User: The target is DNA-directed RNA polymerase subunit omega: MARITVEDCLKQIPNRFELALAATYRARQLVQGHTPKVDAKDKPTVTALREIAAGQVGIEMLKKVPS

The starting antibody Fv is: VH: QVQLPESGPRLVKPSETLSLTCSVSGESVSGGDYEWTWIRQHPGKGLEWIGNIIGNGYILYSPSLKTRLTISIDTSKNQFYLRLNSATAADTAVYYCARMEIIINPDSFYYGGLDVWGQGTTVTVSS VL: DIVMTQSPLSLPVTPGEPASISCRSSQSLLDILGRLLLDWYLQKPGQSPQLLIYLASNRFSGVPDRFSGSGSGTYFTLKISRVEAEDVGVYYCMQNADSPDTFGQGTKVEIK

In silico complex, binder last:
């Protein structure tokens, strides 16, 4: 299984600060029971990053208040 | 005080299913605040992570055990469970349940370590 | 799987002296937020493991300040500034950066 890299995520969200926030908001959704959009073989934070790297989740995460 | 006593049969026959219960008191297993974790320790050996479940159903399994392994949670009883099918002598170990806090803030996400452990229960797989 | 390698595996100590245990990971444990996803645990004789250090350097609540953790990417150290008799047991590092979570082999600390 390929390890996720920051560079793969930065291709989708080119700002490291925005990337970290987007990943955090998405990880919160995953622990709240939202369906993963990639194979969820890792902790929620890693799964969120893989979703971002795959283009399944993007910058739109920063436009919502997490719940 | 949070406590995580493990319970279940101490002797399991080969090919049968190893089933354990972790009864959680002092804290709710529901929600997304904790990973509820199974860990085992073979005789005279170190610690091996088996898998974990978050109260909203997010589950991770050790790849070496995944084909035989089920972890589940019952929020109404405040318990989580380990089921390991097709037991062999290699499954003989002390089994622990433990929890890991998940901390999620608007600008941070981290894990607080396995801060509470059960006392452990010995399971022997033998004819 | 990330392999965690501890050194030494056995560490006889004299009370009052410092002790140091190292742990090396086969891959970096640094996450995107700059944290090192490495814990230290102590299993005293006959007891369950207990958390000492999380995120490489954060002491868990109630852990004496003679315990300190440090490290970088793939190399981590647990130090005990002045060993006490109650510090005997087996010390384990654990990573939670990639699933599956993995432990080092353990370091047995005992009074000589």
């Amino acid at each position: 299984m390929a390890r996720i890299t920051v560079e793969d995520c930065l291709k989708q969200i080119p700002n490291r600060f925005e990337l970290a926030l987007a990943a955090t908001y998405r990880a919160r959704q995953l622990v709240q029971g939202h369906t993963p959009k990639v194979d969820a073989k890792d902790k929620p934070t890693v799964t969120a990053l893989r979703e971002i790297a795959a283009g399944q989740v993007g910058i739109e995460m920063l436009k919502k208040v997490p719940s | 005080q949070v406590q995580l006593p493990e319970s279940g049969p101490r002797l399991v026959k080969p090919s049968e299913t190893l089933s354990l219960t972790c009864s959680v008191s002092g804290e709710s297993v529901s929600g997304g605040d904790y990973e509820w974790t199974w860990i085992r320790q073979h005789p005279g050996k170190g610690l091996e992570w088996i898998g974990n479940i978050i109260g909203n159903g997010y589950i991770l399994y050790s790849p070496s055990l995944k084909t035989r392994l089920t972890i589940s949670i019952d929020t109404s009883k405040n318990q989580f469970y380990l089921r390991l099918n097709s037991a062999t002598a290699a499954d003989t170990a002390v089994y622990y349940c433990a929890r890991m806090e998940i901390i999620i803030n608007p600008d941070s996400f981290y894990y607080g370590g396995l801060d509470v452990w059960g006392q452990g229960t010995t399971v022997t797989v033998s004819s | 799987d990330i392999v965690m390698t501890q050194s030494p595996l056995s560490l006889p100590v004299t009370p009052g002296e410092p002790a140091s245990i190292s742990c090396r990971s086969s891959q970096s444990l640094l996450d995107i937020l700059g944290r090192l996803l490495l814990d230290w645990y102590l299993q005293k004789p006959g007891q369950s493991p207990q958390l000492l250090i999380y995120l490489a350097s954060n002491r868990f609540s109630g852990v004496p300040d003679r315990f300190s953790g440090s490290g970088s990417g793939t190399y981590f150290t647990l130090k005990i500034s002045r060993v006490e008799a109650e510090d005997v047991g087996v010390y384990y590092c654990m990573q939670n950066a990639d699933s599956p979570d993995t432990f080092g082999q353990g370091t047995k600390v005992e009074i000589k």

Where does it sit?

Model: Residues are numbered sequentially along each chain, and those without a VH or VL label are the target's. The site combines helical surfaces, including Leu19, Ala20, Arg28 and Val31, with a charged loop carrying Lys41, Asp42 and Lys43. The antibody meets the helices with largely hydrophobic side chains, while VH Glu35 and VL Asp101 form salt bridges with Lys43. However plausible they seem, all structures and binding effects here are computed, not measured.

User: What happens with VH asparagine 105 to aspartate and VL serine 99 to alanine?

Model: The modelled interface improves, making this variant the incumbent. VH Asp105 keeps the backbone hydrogen bond to Arg28. VL Ala99 rests against Asp42 as serine does, and adds a backbone hydrogen bond to it. That bond may help, though the two changes cannot be judged separately.

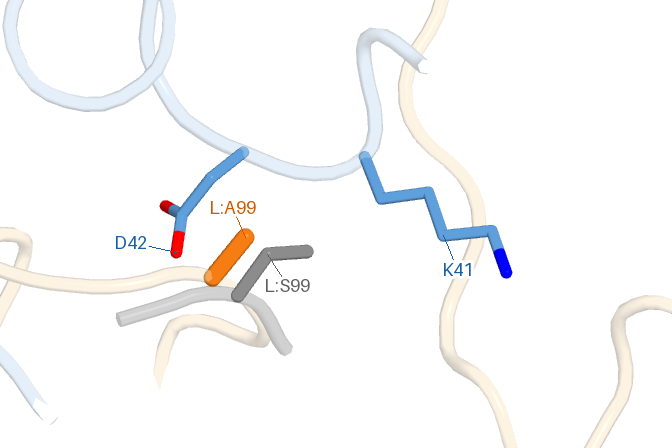
VL serine 99 to alanine beside Lys41 and Asp42, with the old side chain gray, the new one orange and target residues blue. Dashes in these pictures mark polar contacts in a single prediction; some don't hold up in repeat predictions, and the text doesn't count them.

User: And VH aspartate 105 to threonine with VL isoleucine 32 to phenylalanine?

Model: This pair is expected to enhance affinity, and both changes carry forward. VH Thr105 retains the Arg28 bond, which uses its backbone and so needs no particular side chain. Where VL Ile32 touches Leu19 and Ala20, phenylalanine reaches Ala20, Ala23 and Leu49. A broad ring plausibly suits this hydrophobic patch, where small alanines leave room.

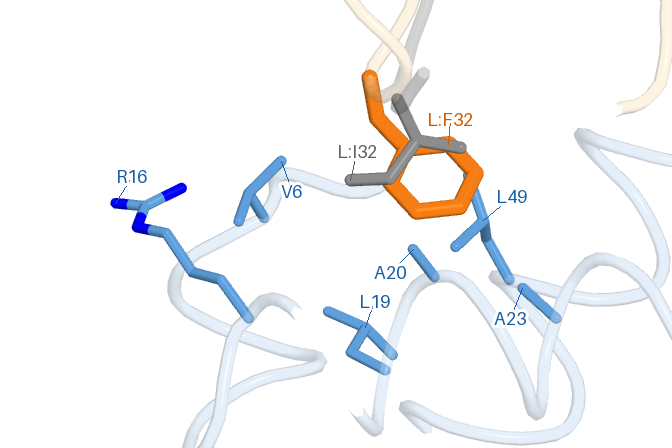
VL isoleucine 32 to phenylalanine near Leu19, Ala20, Ala23 and Leu49.

User: What about VH asparagine 52 to arginine and VH phenylalanine 109 to tryptophan?

Model: The modelled interface deteriorates sharply. In the incumbent, VH Asn52 grazes Lys43 and VH Phe109 lies against Ala27, Val31, Pro44 and Thr45. The variant cannot be placed reliably, so its contacts are unknown. Positive charge beside Lys43 or an oversized ring could be responsible.

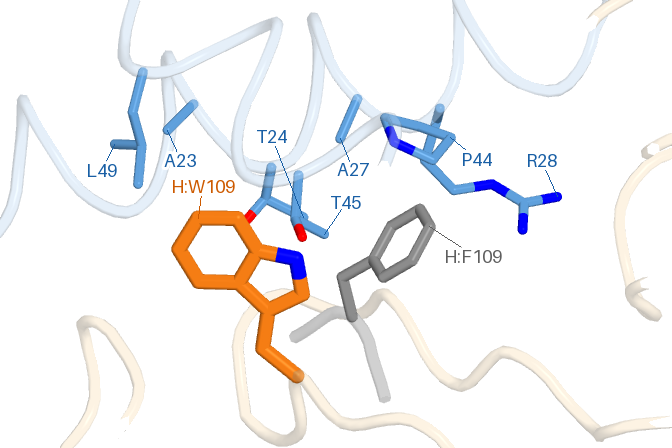
VH phenylalanine 109 to tryptophan near Ala27, Pro44 and Thr45.

User: Next, VH tyrosine 58 to isoleucine and VH serine 108 to tyrosine?

Model: They are expected to reduce affinity greatly. VH Tyr58 contacts Leu30, Ala40, Lys43 and Pro44, and hydrogen-bonds to Thr47 and the Asp42 backbone. Isoleucine, shorter and without a hydroxyl, keeps only Leu30 and Pro44. The VH Glu35 salt bridge also disappears. VH 108 only skims Thr24 either way, so position 58 is the likelier cause.

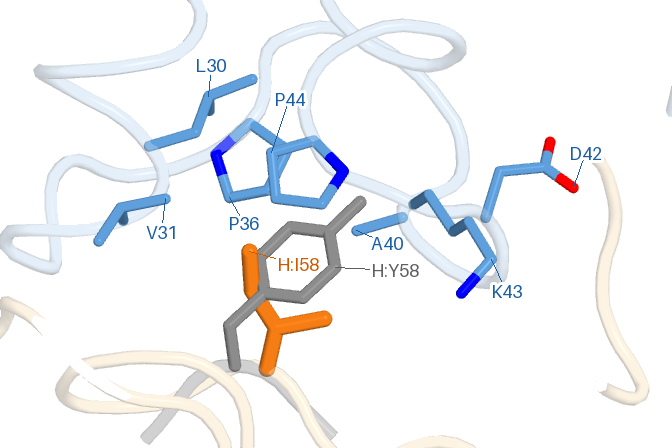
VH tyrosine 58 to isoleucine among Leu30, Ala40, Asp42 and Pro44.

User: How do VH isoleucine 102 to threonine and VL phenylalanine 32 to proline fare?

Model: Here the modelled interface deteriorates severely. VH 102 loses its faint touch on Val31. VL Pro32 contacts Val6 and Leu49 but leaves Ala20 and Ala23. Proline probably covers too little of the patch and may constrain the antibody loop.

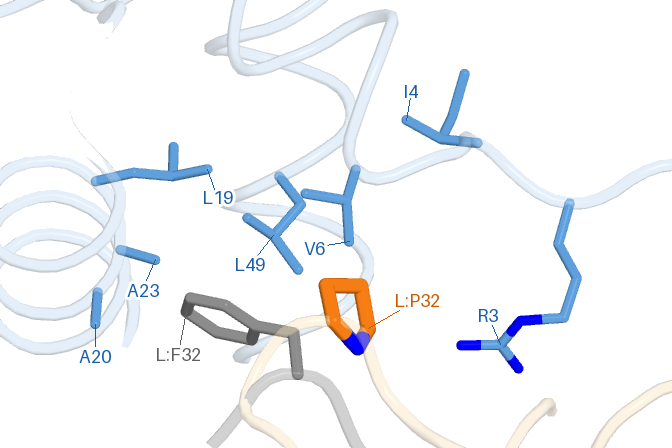
VL phenylalanine 32 to proline near Val6, Ala20, Ala23 and Leu49.

User: Consider VH asparagine 52 to tryptophan with VH isoleucine 102 to methionine.

Model: That combination is expected to reduce affinity. Both positions go from marginal contact to real packing, VH Trp52 against Lys43 and Pro44, and VH Met102 against Val31. However, VH Tyr58 trades Ala40 for Lys41, and VL Ala99 stops packing against Asp42. The added bulk may disturb the fit around the charged loop.

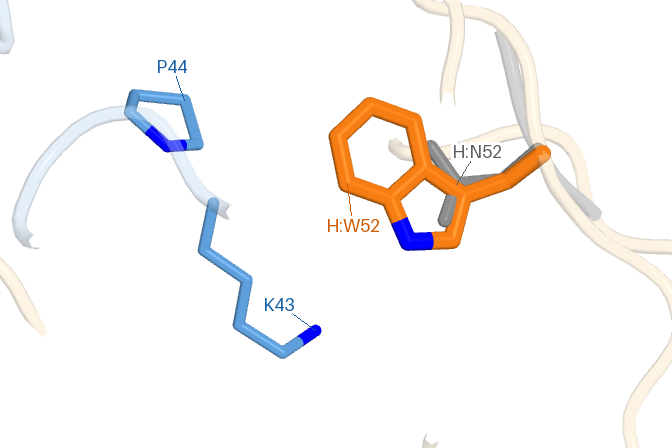
VH asparagine 52 to tryptophan beside Lys43 and Pro44.

User: What of VH isoleucine 59 to threonine and VL alanine 99 to serine?

Model: The modelled interface deteriorates. VH 59 exchanges a slight touch on Ala40 for a backbone hydrogen bond to Lys41, while VL Ser99 loses its bond to Asp42 and most of that contact. This agrees with the earlier hint that alanine fits better here, although neither comparison isolates it.

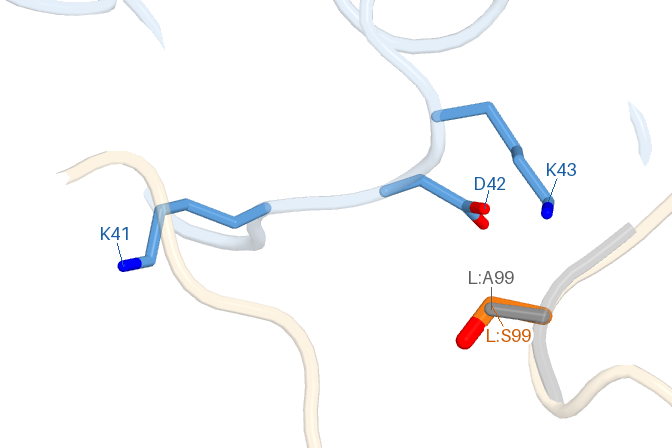
VL alanine 99 to serine beside Lys41, Asp42 and Lys43.

User: And VL leucine 33 to tyrosine with VL aspartate 98 to asparagine?

Model: These are expected to enhance affinity, and the variant becomes the incumbent. VL Asp98 holds a negative charge near Asp42, whereas neutral asparagine hydrogen-bonds to it, presumably replacing repulsion with attraction. VL 33 swaps packing on Ala20 for a hydrogen bond to Thr24. Its neighbour VL Phe32 leaves Ala23 but gains Val6 and Arg16, including a backbone hydrogen bond to the latter. Either change could contribute.

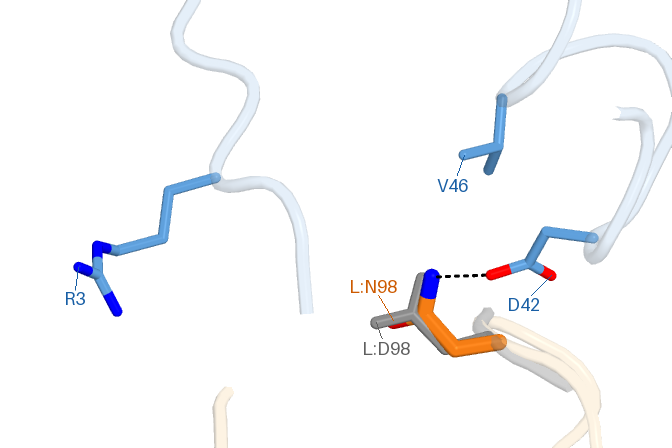
VL aspartate 98 to asparagine near Arg3, Asp42 and Val46.

User: What follows from VH tyrosine 58 to phenylalanine and VL tyrosine 33 to lysine?

Model: The modelled interface deteriorates with this pair. VH Phe58 preserves the ring's packing but, lacking the hydroxyl, bonds to neither Asp42 nor Thr47. VL Lys33 gives up the Thr24 bond and only brushes Ala20, while VL Phe32 loses Val6 and Arg16. Hydrogen bonding at either tyrosine may therefore matter.

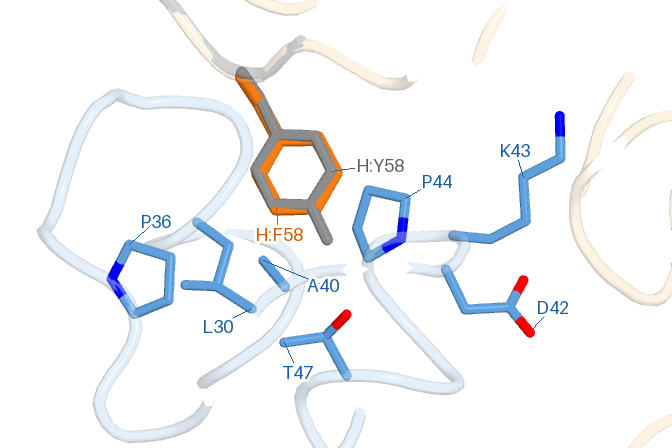
VH tyrosine 58 to phenylalanine near Leu30, Asp42, Pro44 and Thr47.

User: How about VH leucine 60 to serine and VL asparagine 98 to tyrosine?

Model: They are expected to reduce affinity substantially. VH Leu60 lies along Lys41, Asp42 and Lys43, where serine makes no lasting contact. VL Tyr98 packs against Val46 instead of bonding to Asp42. Both changes remove a hold on the charged loop, which probably explains the cost.

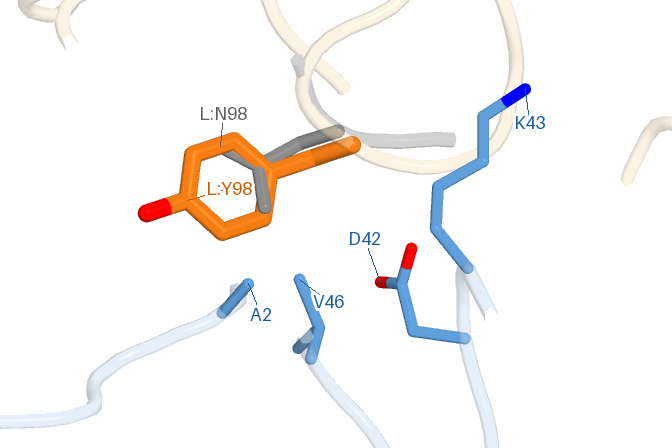
VL asparagine 98 to tyrosine near Asp42, Lys43 and Val46.

User: And VH leucine 60 to phenylalanine with VL tyrosine 33 to leucine?

Model: The modelled interface deteriorates markedly. VH Phe60 touches the same loop residues as leucine, though VH Tyr58 loses Ala40. VL Leu33 cannot hydrogen-bond to Thr24 and scarcely reaches Ala20, and VL Phe32 loses Val6 and its Arg16 bond. These losses suggest a cause but do not fully explain so large a drop.

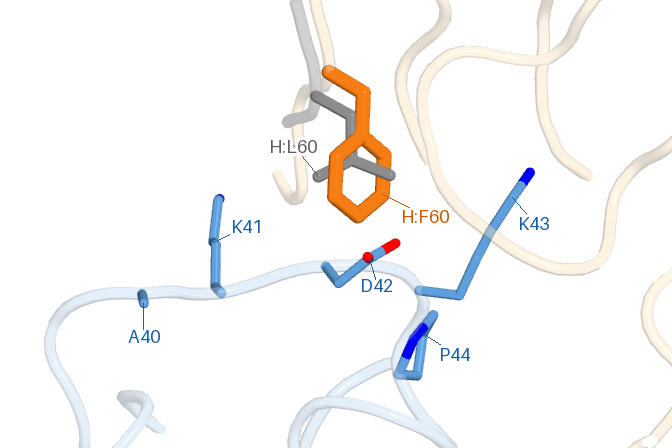
VH leucine 60 to phenylalanine beside Lys41, Asp42 and Lys43.

User: What do VH phenylalanine 109 to leucine and VL asparagine 96 to leucine do?

Model: Together they are expected to reduce affinity. VH 109 leaves Ala27, Val31, Pro44 and Thr45, and VL 96 loses its light touch on Lys43. Both leucines contact Phe17 instead, suggesting that the antibody has shifted. The aromatic ring may help hold the incumbent's position.

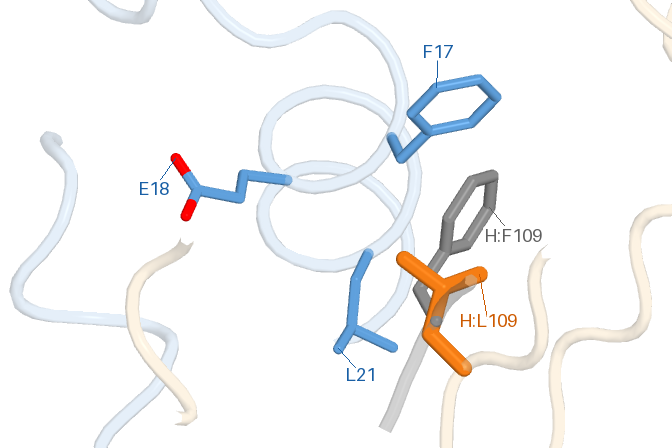
VH phenylalanine 109 to leucine near Phe17, Glu18 and Leu21, with the old binder laid onto the new pose.

User: Take VH tyrosine 58 to alanine with VH isoleucine 102 to valine.

Model: The modelled interface deteriorates. VH Ala58 loses both hydrogen bonds and retains just a trace of contact with Leu30. VH Val102 no longer reaches Val31, and VH Asn56 loses its bond to that residue's backbone. Alanine seems too small to span the gap between helix and loop.

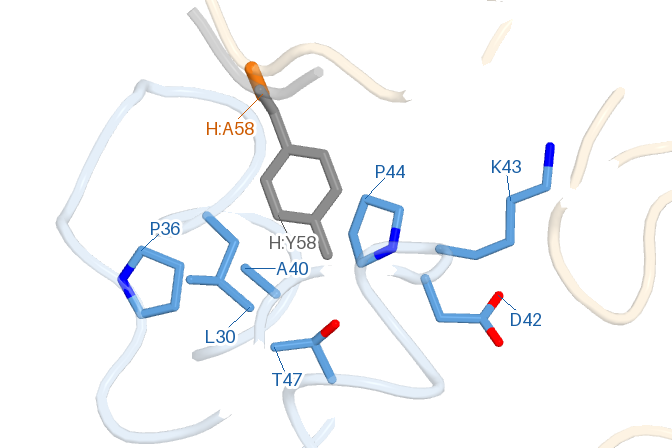
VH tyrosine 58 to alanine near Leu30, Ala40, Pro44 and Thr47.

User: What about VH proline 106 to serine and VL aspartate 101 to serine?

Model: This variant is expected to reduce affinity considerably, and it adopts a different pose. VL 101 loses its Lys43 salt bridge and ends up loosely beside Arg16 and Phe17. VH 106 moves from the fringe of Leu21 and Thr24 to that of Lys43 and Val46. Losing either the charge pair or proline's rigidity might unsettle the orientation.

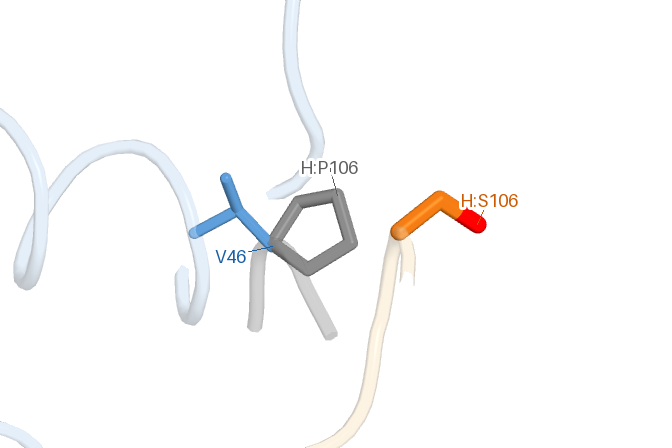
VH proline 106 to serine near Val46, with the old binder laid onto the new pose.

User: And VL phenylalanine 32 to leucine with VL tyrosine 33 to tryptophan?

Model: The modelled interface is essentially unchanged, so the incumbent stays. VL Leu32 keeps Val6, Arg16, Leu19 and Ala20 but loses Leu49 and the Arg16 backbone bond. VL Trp33, whose ring can also donate a hydrogen bond, preserves the Thr24 bond and packs against Ala23, Thr24 and Thr45. Gains and losses may cancel.

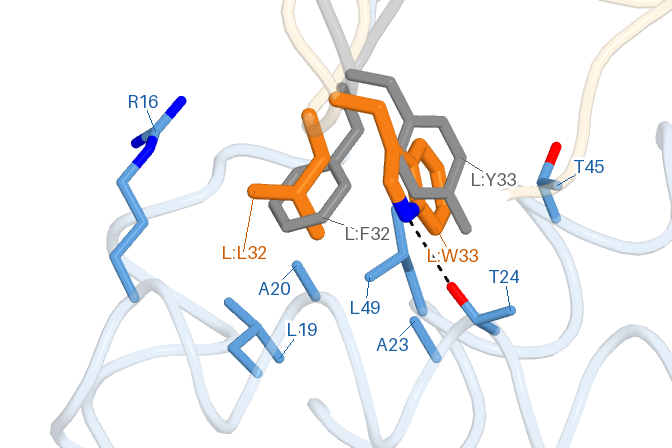
VL phenylalanine 32 to leucine and VL tyrosine 33 to tryptophan near Leu19, Ala20, Ala23 and Thr24.

User: How does VL phenylalanine 32 to proline do with VL alanine 97 to leucine?

Model: The modelled interface deteriorates steeply. VL Pro32 keeps only Leu49, giving up Val6, Arg16, Leu19 and Ala20. VL 97 remains peripheral to Asp42, Lys43 and Val46, and now grazes Arg3 too. Proline is the likelier cause, since both variants carrying it fare badly.

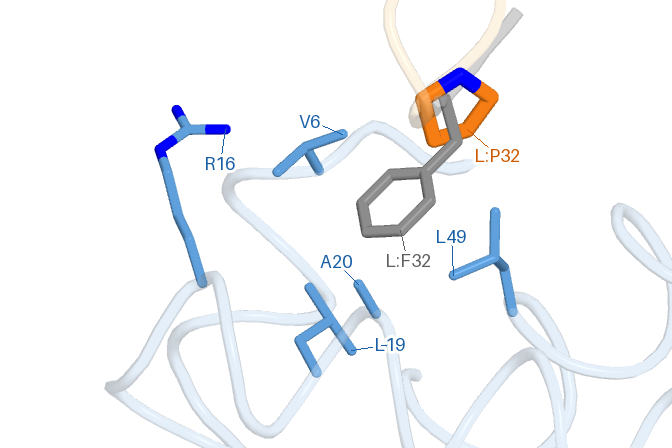
VL phenylalanine 32 to proline near Val6, Arg16, Leu19, Ala20 and Leu49.

User: Which design is best overall?

Model: The incumbent, carrying VH Thr105 and VL Phe32, Tyr33, Asn98 and Ala99. It is expected to enhance affinity greatly over the start, with moderate confidence in the predicted interface.

Its sequence is: VH: QVQLPESGPRLVKPSETLSLTCSVSGESVSGGDYEWTWIRQHPGKGLEWIGNIIGNGYILYSPSLKTRLTISIDTSKNQFYLRLNSATAADTAVYYCARMEIIITPDSFYYGGLDVWGQGTTVTVSS VL: DIVMTQSPLSLPVTPGEPASISCRSSQSLLDFYGRLLLDWYLQKPGQSPQLLIYLASNRFSGVPDRFSGSGSGTYFTLKISRVEAEDVGVYYCMQNANAPDTFGQGTKVEIK

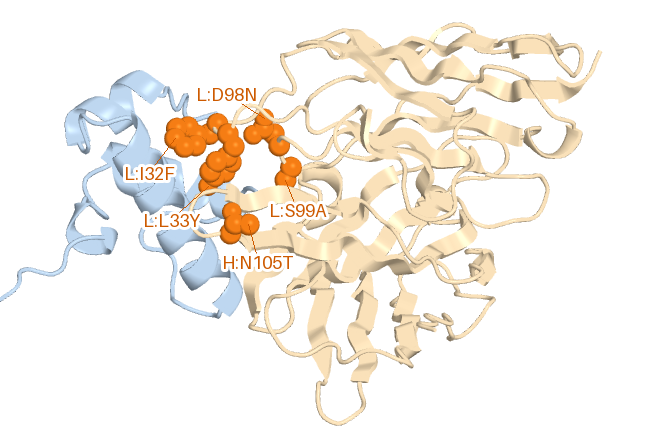
The whole final complex, with the target pale blue, the binder pale orange and side chains that differ from the start as orange spheres.

User: So what does this target want from a binder?

Model: Because the changes come in pairs, individual preferences are inferences. Around the charged loop, the predictions favor acidic VH Glu35 and VL Asp101 for Lys43, a neutral hydrogen-bond donor at VL 98 for Asp42, a small alanine at VL 99 and leucine at VH 60. VH Tyr58 joins loop and helices, using its ring for packing and its hydroxyl for hydrogen bonds.

On the helices, they favor phenylalanine at VH 109, a sizeable hydrophobic side chain at VL 32, and an aromatic at VL 33 that can bond to Thr24. They disfavor proline at VL 32, bulky residues at VH 52, replacing VH Tyr58, negative charge beside Asp42, and giving up the salt bridges to Lys43.